# Editing an antibody Fv against an EthD domain-containing protein

The target is an EthD domain-containing protein: MIKVTVFYENEEGKSFDFDYYCNTHMPMVQERLTTFGMRYYNVEKGISDADPSAPPIYTAIGYLFFNDVDGVHEGFKTHGRELVGDVPNFTDISPKFLISELIA

The starting Fv (heavy and light residues prefixed H: and L:, each chain numbered sequentially): VH: QITLKESGPTLVKPTQTLTLTCTFSGFSLSTPDTAVSWIRQPPGKALEWLASIFSSDRKSNNPSLKSRLTVTKDTSKNQVVLTMTNMDPVDTATYYCARHVKINKVTVGFDIWGQGTLVTVSS VL: DIQMTQSPSSLSTSVGDRVTITCRASQDVYEFVAWYQQKPGKAPKLLIYAAFELLSGVASRFSGSGSGTDFTFTISSLQPEDVATYFCQQAWIAPDTFGQGTKLEIK

Predicted starting complex, target first:
């Protein structure tokens, strides 16, 4: 199982539209990438730092779960322009990406 | 035929509040994936984006100016209003309103601009 | 904020010459760069979006390329009506930011 993690760092003065992300963006990502082996996705909303009185390090994190890494590369090669181009519709935070293998 | 036109005062004194109205026709802010934006250009200098207001009611302000800027819309009148507080001579510029659209879910930038209005800030 | 740095700041060349203007983003903007033409006393005119897509009605001598941080705008054969200032804009993440412009003149 391959996981694509998309981090949106908590930055002062930046915004994130969770309704659009959960109801428009991520469903579109699933629809475009299912034929490339994307199985499902998760979304997390940051609550706090490990110190519960401190703000979260990340405002949001998105997770995409794929069968293999080739599906990730081919999927984003084919649809990346549309999928990445949609990011400004829900946030002005520049995303960070990690492609990883689930080992536990 | 899509047009935008800026209206408001051309001379403002330091510390005063500037209010500019963008009146547009040929499109509506009720159309999805559409926004109207304010951009300014000081004489001989680069363009600076100020604020956008979207068909979804989302607003986005330049963080360097966010406490000074308010953008509102009246969809029934096809108008967007920019309010900028505490004007200073460095704010002298041509102020534009422009349409921002997406094509195939890709942001294209500002495809249609108003003619612009020069606002001079001096005592 | 993402800074857009253009080169050159001015250019003087002859009718029929190939013109090349470059723009560099301070961080990855993928392909989301637009190019504008602005004539004195006029509003900017959008020519190219998404690095290489020509807006409808724009002459085919204009083109663009690039992705990531390095972008190029080209006029294949300069015409007299192309005398203007040209500038790039990153259309990726707010605040939208613009290059300082390249003033194009004919010798």
């Amino acid at each position: 199982m391959i996981k694509v993690t998309v981090f949106y760092e908590n930055e002062e003065g930046k915004s994130f539209d969770f309704d659009y992300y959960c109801n428009t963006h991520m469903p579109m990502v699933q629809e475009r990438l299912t034929t490339f082996g994307m199985r499902y996705y998760n979304v997390e909303k940051g609550i706090s730092d490990a110190d519960p009185s401190a703000p979260p390090i990340y405002t949001a994190i998105g997770y995409l779960f794929f069968n293999d890494v080739d599906g990730v590369h081919e999927g984003f090669k084919t649809h990346g322009r549309e999928l990445v181009g949609d990011v400004p519709n829900f946030t002005d935070i520049s995303p960070k990406f990690l492609i990883s293998e689930l080992i536990a | 035929q899509i047009t935008l036109k800026e209206s408001g005062p051309t001379l403002v004194k330091p510390t005063q509040t500037l209010t500019l109205t963008c009146t547009f026709s040929g499109f509506s802010l009720s159309t999805p994936d559409t926004a109207v934006s304010w951009i300014r250009q000081p004489p001989g200098k680069a363009l600076e984006w100020l604020a956008s207001i979207f068909s979804s009611d989302r607003k986005s302000n330049n963080p360097s100016l966010k406490s000074r800027l308010t953008v509102t819309k009246d969809t029934s009148k096809n108008q967007v209003v920019l309010t900028m507080t505490n004007m200073d001579p460095v704010d002298t510029a041509t102020y534009y309103c422009a349409r921002h659209v997406k094509i195939n879910k890709v942001t294209v930038g500002f495809d249609i601009w108003g003619q612009g209005t020069l606002v001079t800030v001096s005592s | 904020d993402i800074q857009m740095t253009q080169s050159p700041s001015s250019l003087s060349t002859s009718v029929g010459d190939r013109v090349t203007i470059t723009c560099r983003a301070s961080q990855d903007v993928y392909e989301f760069v637009a190019w504008y033409q602005q004539k004195p006393g006029k509003a900017p005119k959008l020519l190219i979006y998404a690095a290489f897509e020509l807006l409808s009605g724009v002459a085919s001598r204009f083109s663009g390329s690039g992705s990531g941080t390095d972008f190029t705008f080209t006029i294949s054969s300069l015409q007299p009506e192309d005398v203007a200032t040209y500038f790039c804009q990153q259309a990726w993440i707010a605040p939208d930011t613009f290059g300082q412009g390249t003033k194009l003149e004919i010798k």

All structures and effects below are a structural model's predictions, plausible but never measured.

## Round 1: H:K105Y

H:K105 in CDR-H3 lies against target M28 and E82, and this edit makes it a tyrosine. The variant is likely to bind far less avidly than the parent. The model cannot place it reliably, but losing a flexible, positive side chain beside acidic E82 is a plausible cause.

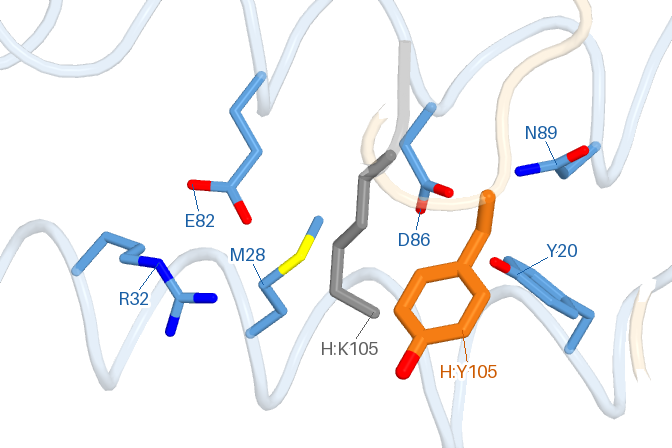
H:K105Y overlaid on the parent's pose near target M28, R32 and E82, with the old side chain gray, the new one orange and target residues blue. Throughout, dashed lines are the polar contacts of just the one model drawn; only those that persist from model to model count as bonds in the text.

## Round 2: L:I93V

L:I93 in CDR-L3 touches target loop residues D92 and S94, and valine trims it by one carbon. Compared with the parent, the edit produces looser predicted binding. No trustworthy pose emerges, though the shorter side chain may fit the loop less well.

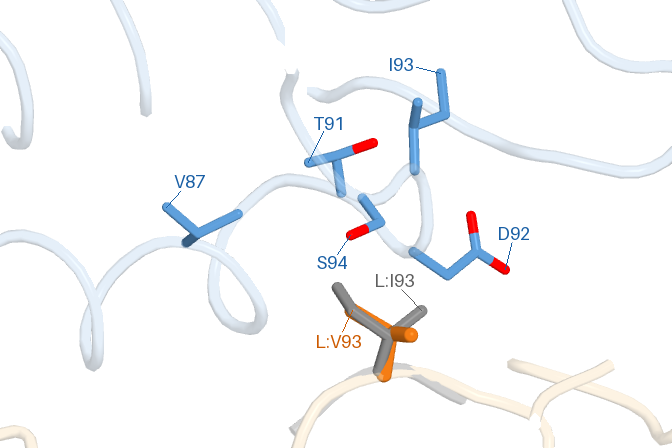
L:I93V beside target D92, I93 and S94.

## Round 3: L:Y30W

L:Y30 in CDR-L1 rests on target V84. Enlarging it to tryptophan appears highly detrimental to predicted binding. The new contacts are uncertain; perhaps the double ring does not fit where tyrosine does.

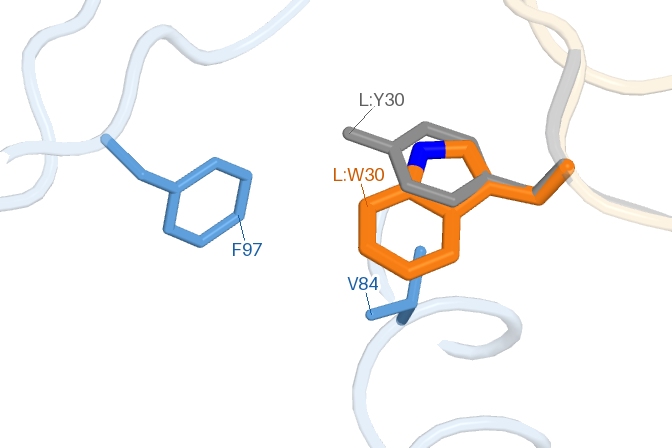
L:Y30W overlaid on the parent's pose, with target V84 and F97.

## Round 4: L:P95L

L:P95 in CDR-L3 has no consistent contact with the target. One would expect the leucine variant to bind about as tightly as the parent. Leucine finds no lasting partner either, which probably explains the indifference. The proline stays.

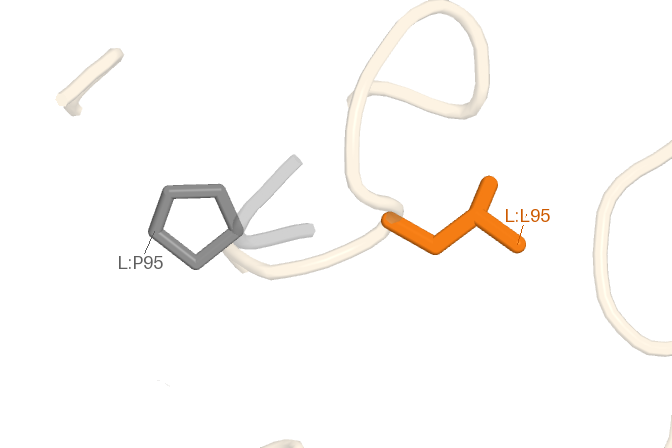
L:P95L with the parent overlaid on the new pose and no target residue near enough to draw.

## Round 5: L:D96F

Neighboring L:D96 also lacks a steady target contact, and here becomes phenylalanine. Assessed in the model, the variant binds more strongly than the parent and replaces it.

The ring makes no steady contact at this stage, but the heavy chain gains some. H:D33 hydrogen-bonds to target Y20, while coming close to the like-charged target D86, and H:S56 hydrogen-bonds to target D17. The benefit seems indirect: an aromatic in place of a charge, where the two variable domains typically meet, may reseat the loops.

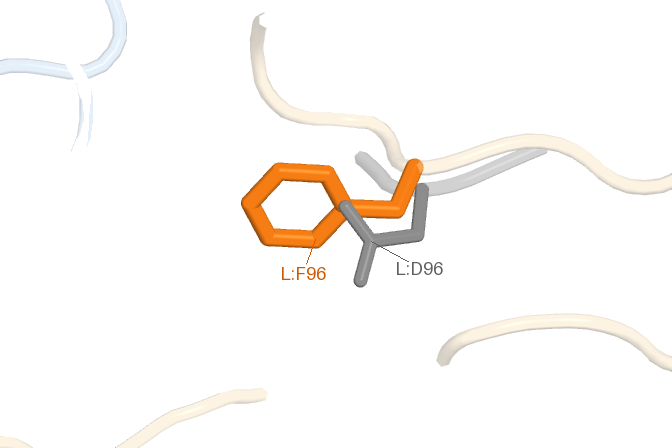
L:D96F, with no target residue near enough to draw.

## Round 6: L:E53L

L:E53 in CDR-L2 lies against target R81 and forms a salt bridge with it. With leucine there, binding drops sharply, per the model. There is no dependable pose, but leucine cannot pair with arginine's charge, so the missing salt bridge is the likely cost.

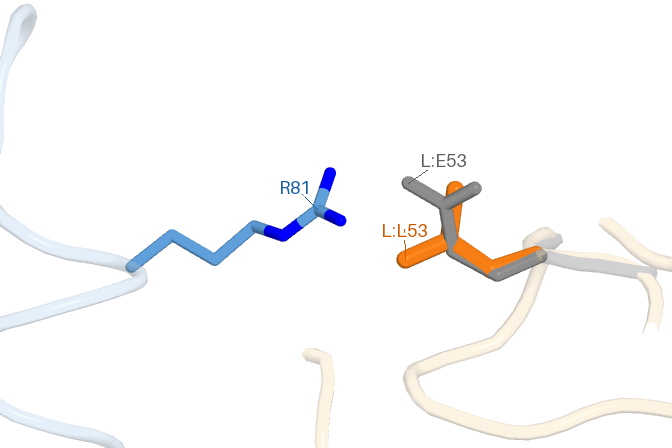
L:E53L overlaid on the parent's pose beside target R81.

## Round 7: L:Y30N

L:Y30, still on target V84, now becomes a small, polar asparagine. This variant is likely to bind far less avidly than the parent. Its placement is unresolved. Since tryptophan also fares badly, the position seems to need something close to tyrosine's size and shape.

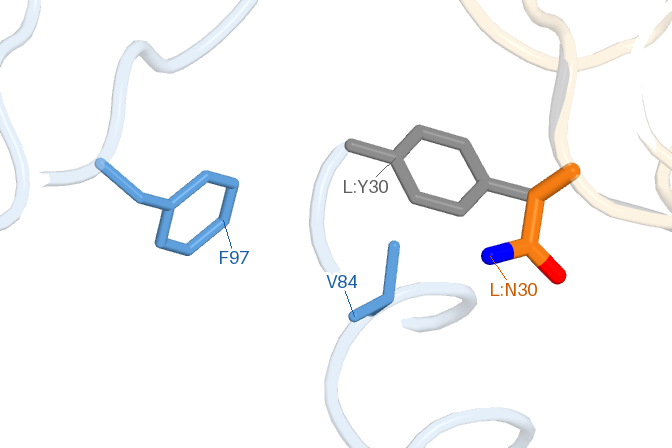
L:Y30N overlaid on the parent's pose, with target V84 and F97.

## Round 8: H:V106A

H:V106 in CDR-H3 leans on target R81. Cutting it back to alanine produces roughly equivalent predicted binding. Alanine still reaches R81, suggesting that valine's extra methyl groups add little. The parent keeps valine.

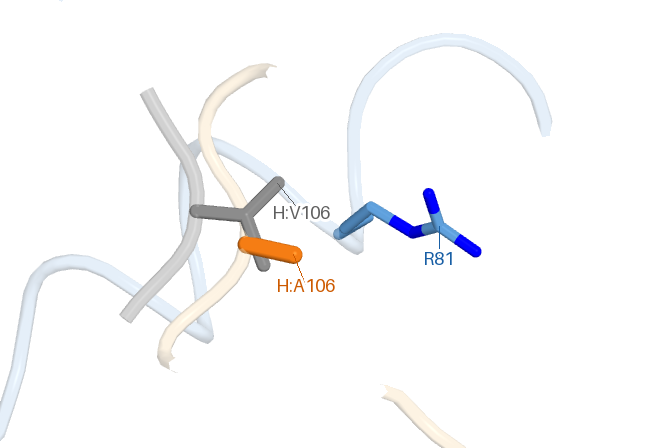
H:V106A beside target R81.

## Round 9: L:I93E

L:I93, against target D92 and S94, is changed to glutamate. The edit appears severely detrimental to binding in the model. No reliable complex results, but putting an acid in place of a hydrophobic group next to D92 probably adds repulsion and spoils the packing.

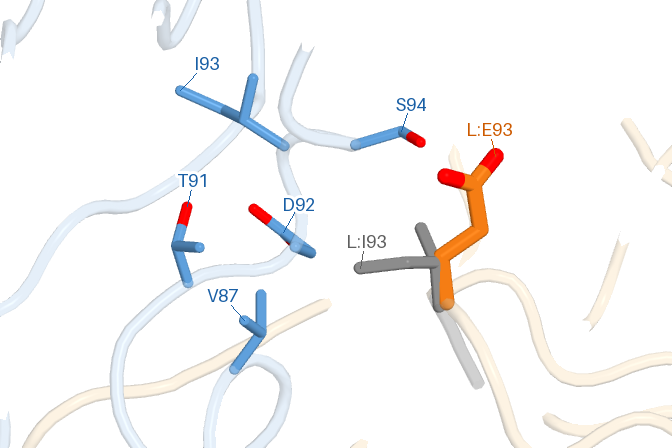
L:I93E overlaid on the parent's pose near target D92, I93 and S94.

## Round 10: H:R58E

H:R58 in CDR-H2 hydrogen-bonds to target S15 and the backbone of P88, and lies along S15, F90 and T91. One would expect the glutamate variant to bind far more weakly than the parent. Its pose is uncertain. Glutamate lacks arginine's reach and hydrogen-bond donors, and may also be repelled by nearby acids such as target D17.

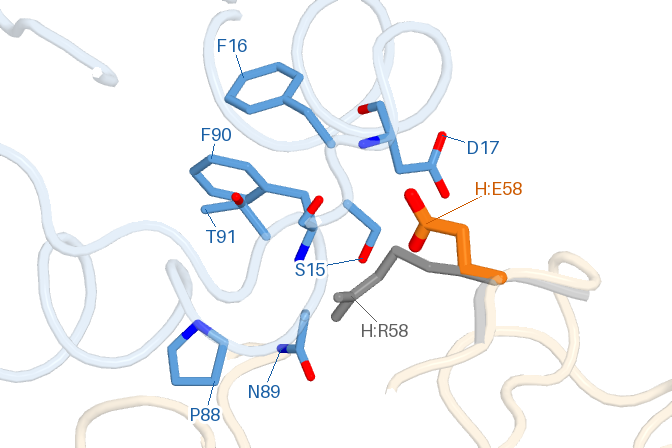
H:R58E overlaid on the parent's pose among target S15, D17, P88, F90 and T91.

## Round 11: H:H100R

H:H100 in CDR-H3 makes no consistent target contact, and here becomes arginine. When modelled, the variant binds much more strongly than the parent, so the edit is carried forward with L:D96F.

H:R100 hydrogen-bonds to target N89, presumably spanning a gap that histidine cannot. New packing also appears: H:F54 on target N89, H:P32 on target Y20 and L:I93 on target I93. H:D33 loses its hydrogen bond to target Y20 but escapes the like charge of D86, and L:W92 comes off target P88. The gain may reflect this wider resettling as well as the new bond.

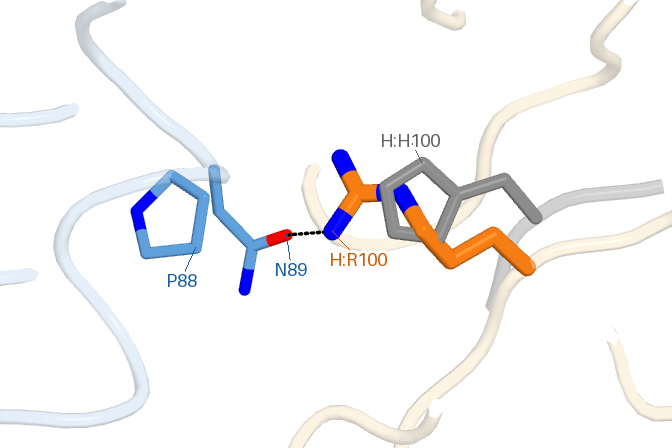
H:H100R with target P88 and N89.

## Round 12: H:V106W

In the current parent, H:V106 only grazes target R81. With tryptophan in its place, binding drops, per the model.

The indole does press on R81, the L:A50 backbone hydrogen-bonds to that arginine, and L:W92 regains target P88. However, H:F54 and H:T107 both lose target N89, and L:F32 loses R81. Given that alanine is tolerated, the bulk probably disturbs more useful contacts than it adds.

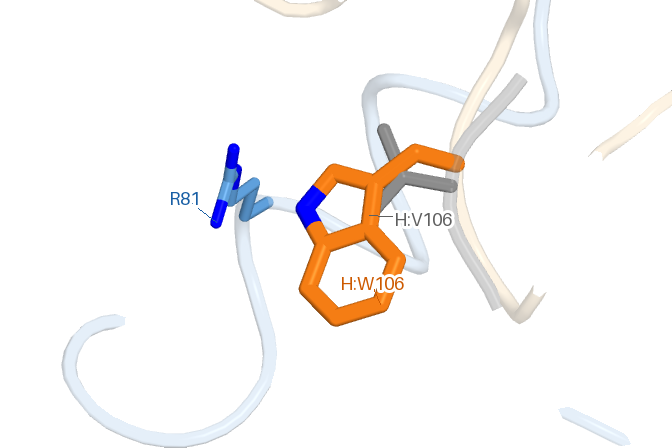
H:V106W beside target R81.

## Round 13: L:I93V

The valine edit returns in a parent where L:I93 touches target D92, I93 and S94. It again produces looser predicted binding. Valine keeps only S94, which supports the idea that isoleucine's extra carbon helps cover this loop.

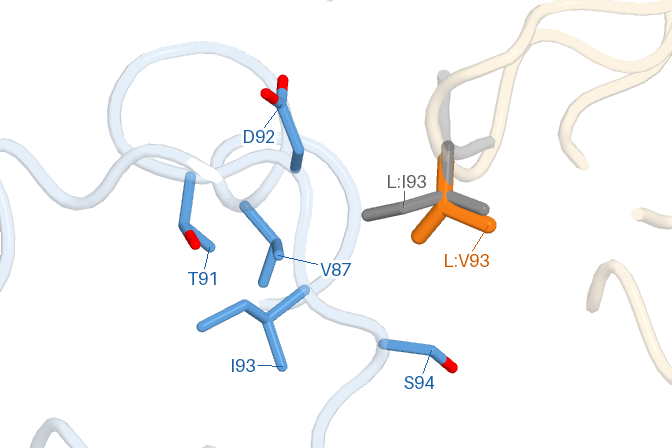
L:I93V with target T91, D92, I93 and S94.

## Round 14: H:K59Q

H:K59 in CDR-H2 just brushes target S15. Changing it to glutamine appears inconsequential for predicted binding. A backbone hydrogen bond with S15 forms without evident benefit, so the lysine's charge probably matters little here. The parent is unchanged.

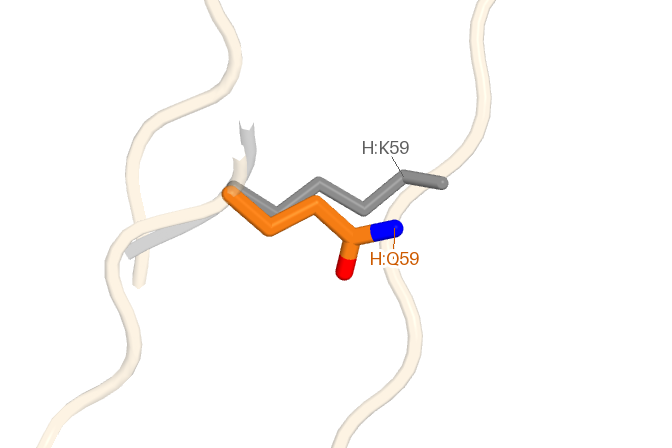
H:K59Q, with no target residue near enough to draw.

## Round 15: L:Y30V

L:Y30, against target V84, is replaced by valine. One would expect this variant to bind more weakly than the parent. Valine hardly reaches V84, and L:I93 loses target I93 while L:W92 regains target P88. Hydrophobicity alone seems insufficient, consistent with a preference for tyrosine's shape.

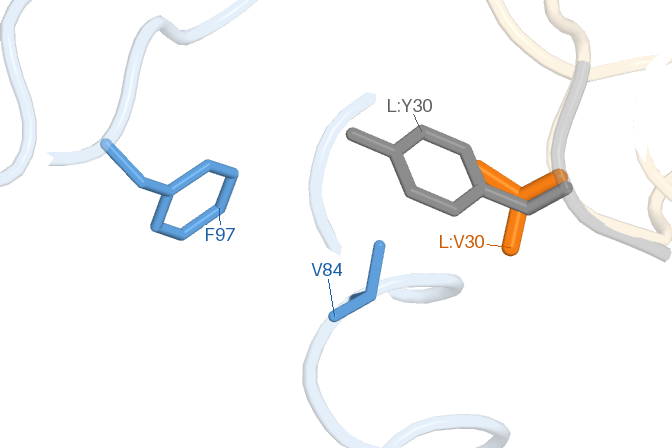
L:Y30V with target V84 and F97.

## Round 16: L:F52D

L:F52 in CDR-L2 sits against target R81, and the edit exchanges its ring for an aspartate. In the model, the variant binds more strongly and becomes the parent.

L:D52 forms a salt bridge with R81, joining those from L:E31 and L:E53, so charge pairing likely suits this spot better than aromatic packing. L:A50 moves against R81, while L:E53 gives up its packing there. L:Y30 also leaves target V84, so that contact alone may not explain the tyrosine's value.

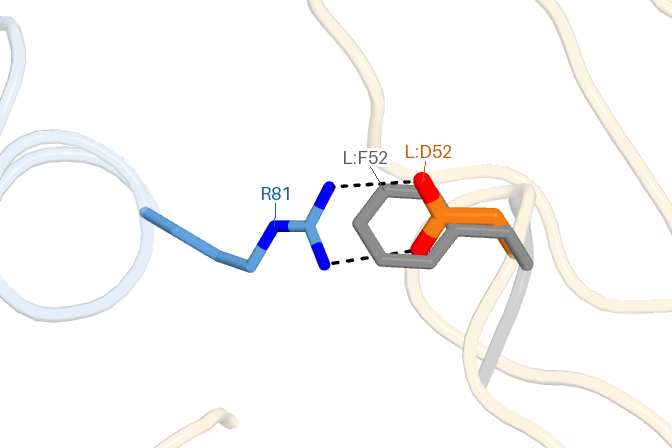
L:F52D beside target R81.

## Round 17: H:S56I

H:S56 in CDR-H2 hydrogen-bonds to target D17. With isoleucine there, modelled binding falls. Isoleucine touches D17 but has no hydroxyl to offer, probably leaving the carboxylate against a greasy surface. L:Y30 regains target V84, which evidently does not compensate.

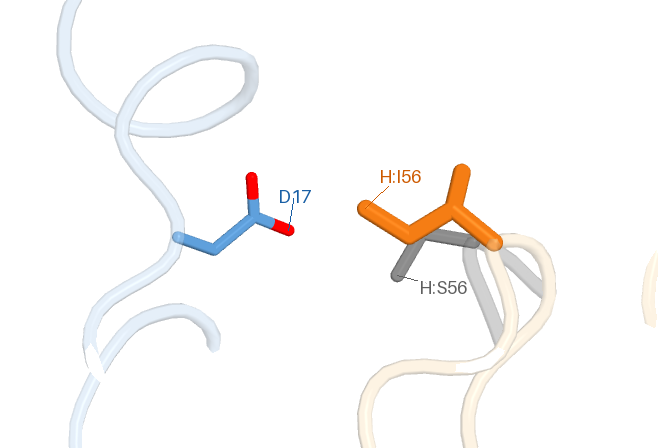
H:S56I beside target D17.

## The combined design: H:H100R/L:F52D/L:D96F

The best design comes from round 16 and is predicted to bind far better than the start: VH: QITLKESGPTLVKPTQTLTLTCTFSGFSLSTPDTAVSWIRQPPGKALEWLASIFSSDRKSNNPSLKSRLTVTKDTSKNQVVLTMTNMDPVDTATYYCARRVKINKVTVGFDIWGQGTLVTVSS VL: DIQMTQSPSSLSTSVGDRVTITCRASQDVYEFVAWYQQKPGKAPKLLIYAADELLSGVASRFSGSGSGTDFTFTISSLQPEDVATYFCQQAWIAPFTFGQGTKLEIK

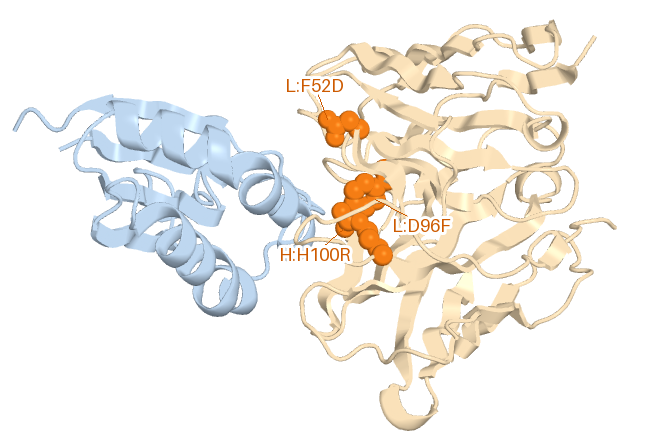
The whole final complex, with the target pale blue, the binder pale orange and the side chains of H:H100R/L:F52D/L:D96F as orange spheres.

## What this target wants from a binder

The predictions favor acids around target R81, at L:E31, L:D52 and L:E53. On the heavy chain they favor long, positive hydrogen-bond donors. H:R58 reaches target S15, the P88 backbone and D92, H:K102 pairs with target D86, and H:K105 lies on target E82. Arginine is also strongly favored at H:100, although its bond to target N89 is not evident in the final complex, where H:F54 and H:T107 hold that residue. A small hydroxyl at H:S56 suits target D17.

The light chain supplies much of the hydrophobic fit. L:F32 and L:W92 cover the patch around target V84, L:F96 meets target P88 in the final complex, and L:I93 spans target D92 to S94. Tyrosine is preferred at L:30 over every replacement tried. The roles of L:E31, L:F32, L:W92, H:F54, H:K102 and H:T107 rest on modelled contacts alone, since no edit tests them.

The predictions argue against acids at H:58 or L:93, shortening L:I93, large aromatics at H:105 or H:106, and hydrophobic replacements for L:E53 or H:S56. They leave some freedom at L:95 and H:59, and accept a smaller side chain at H:106.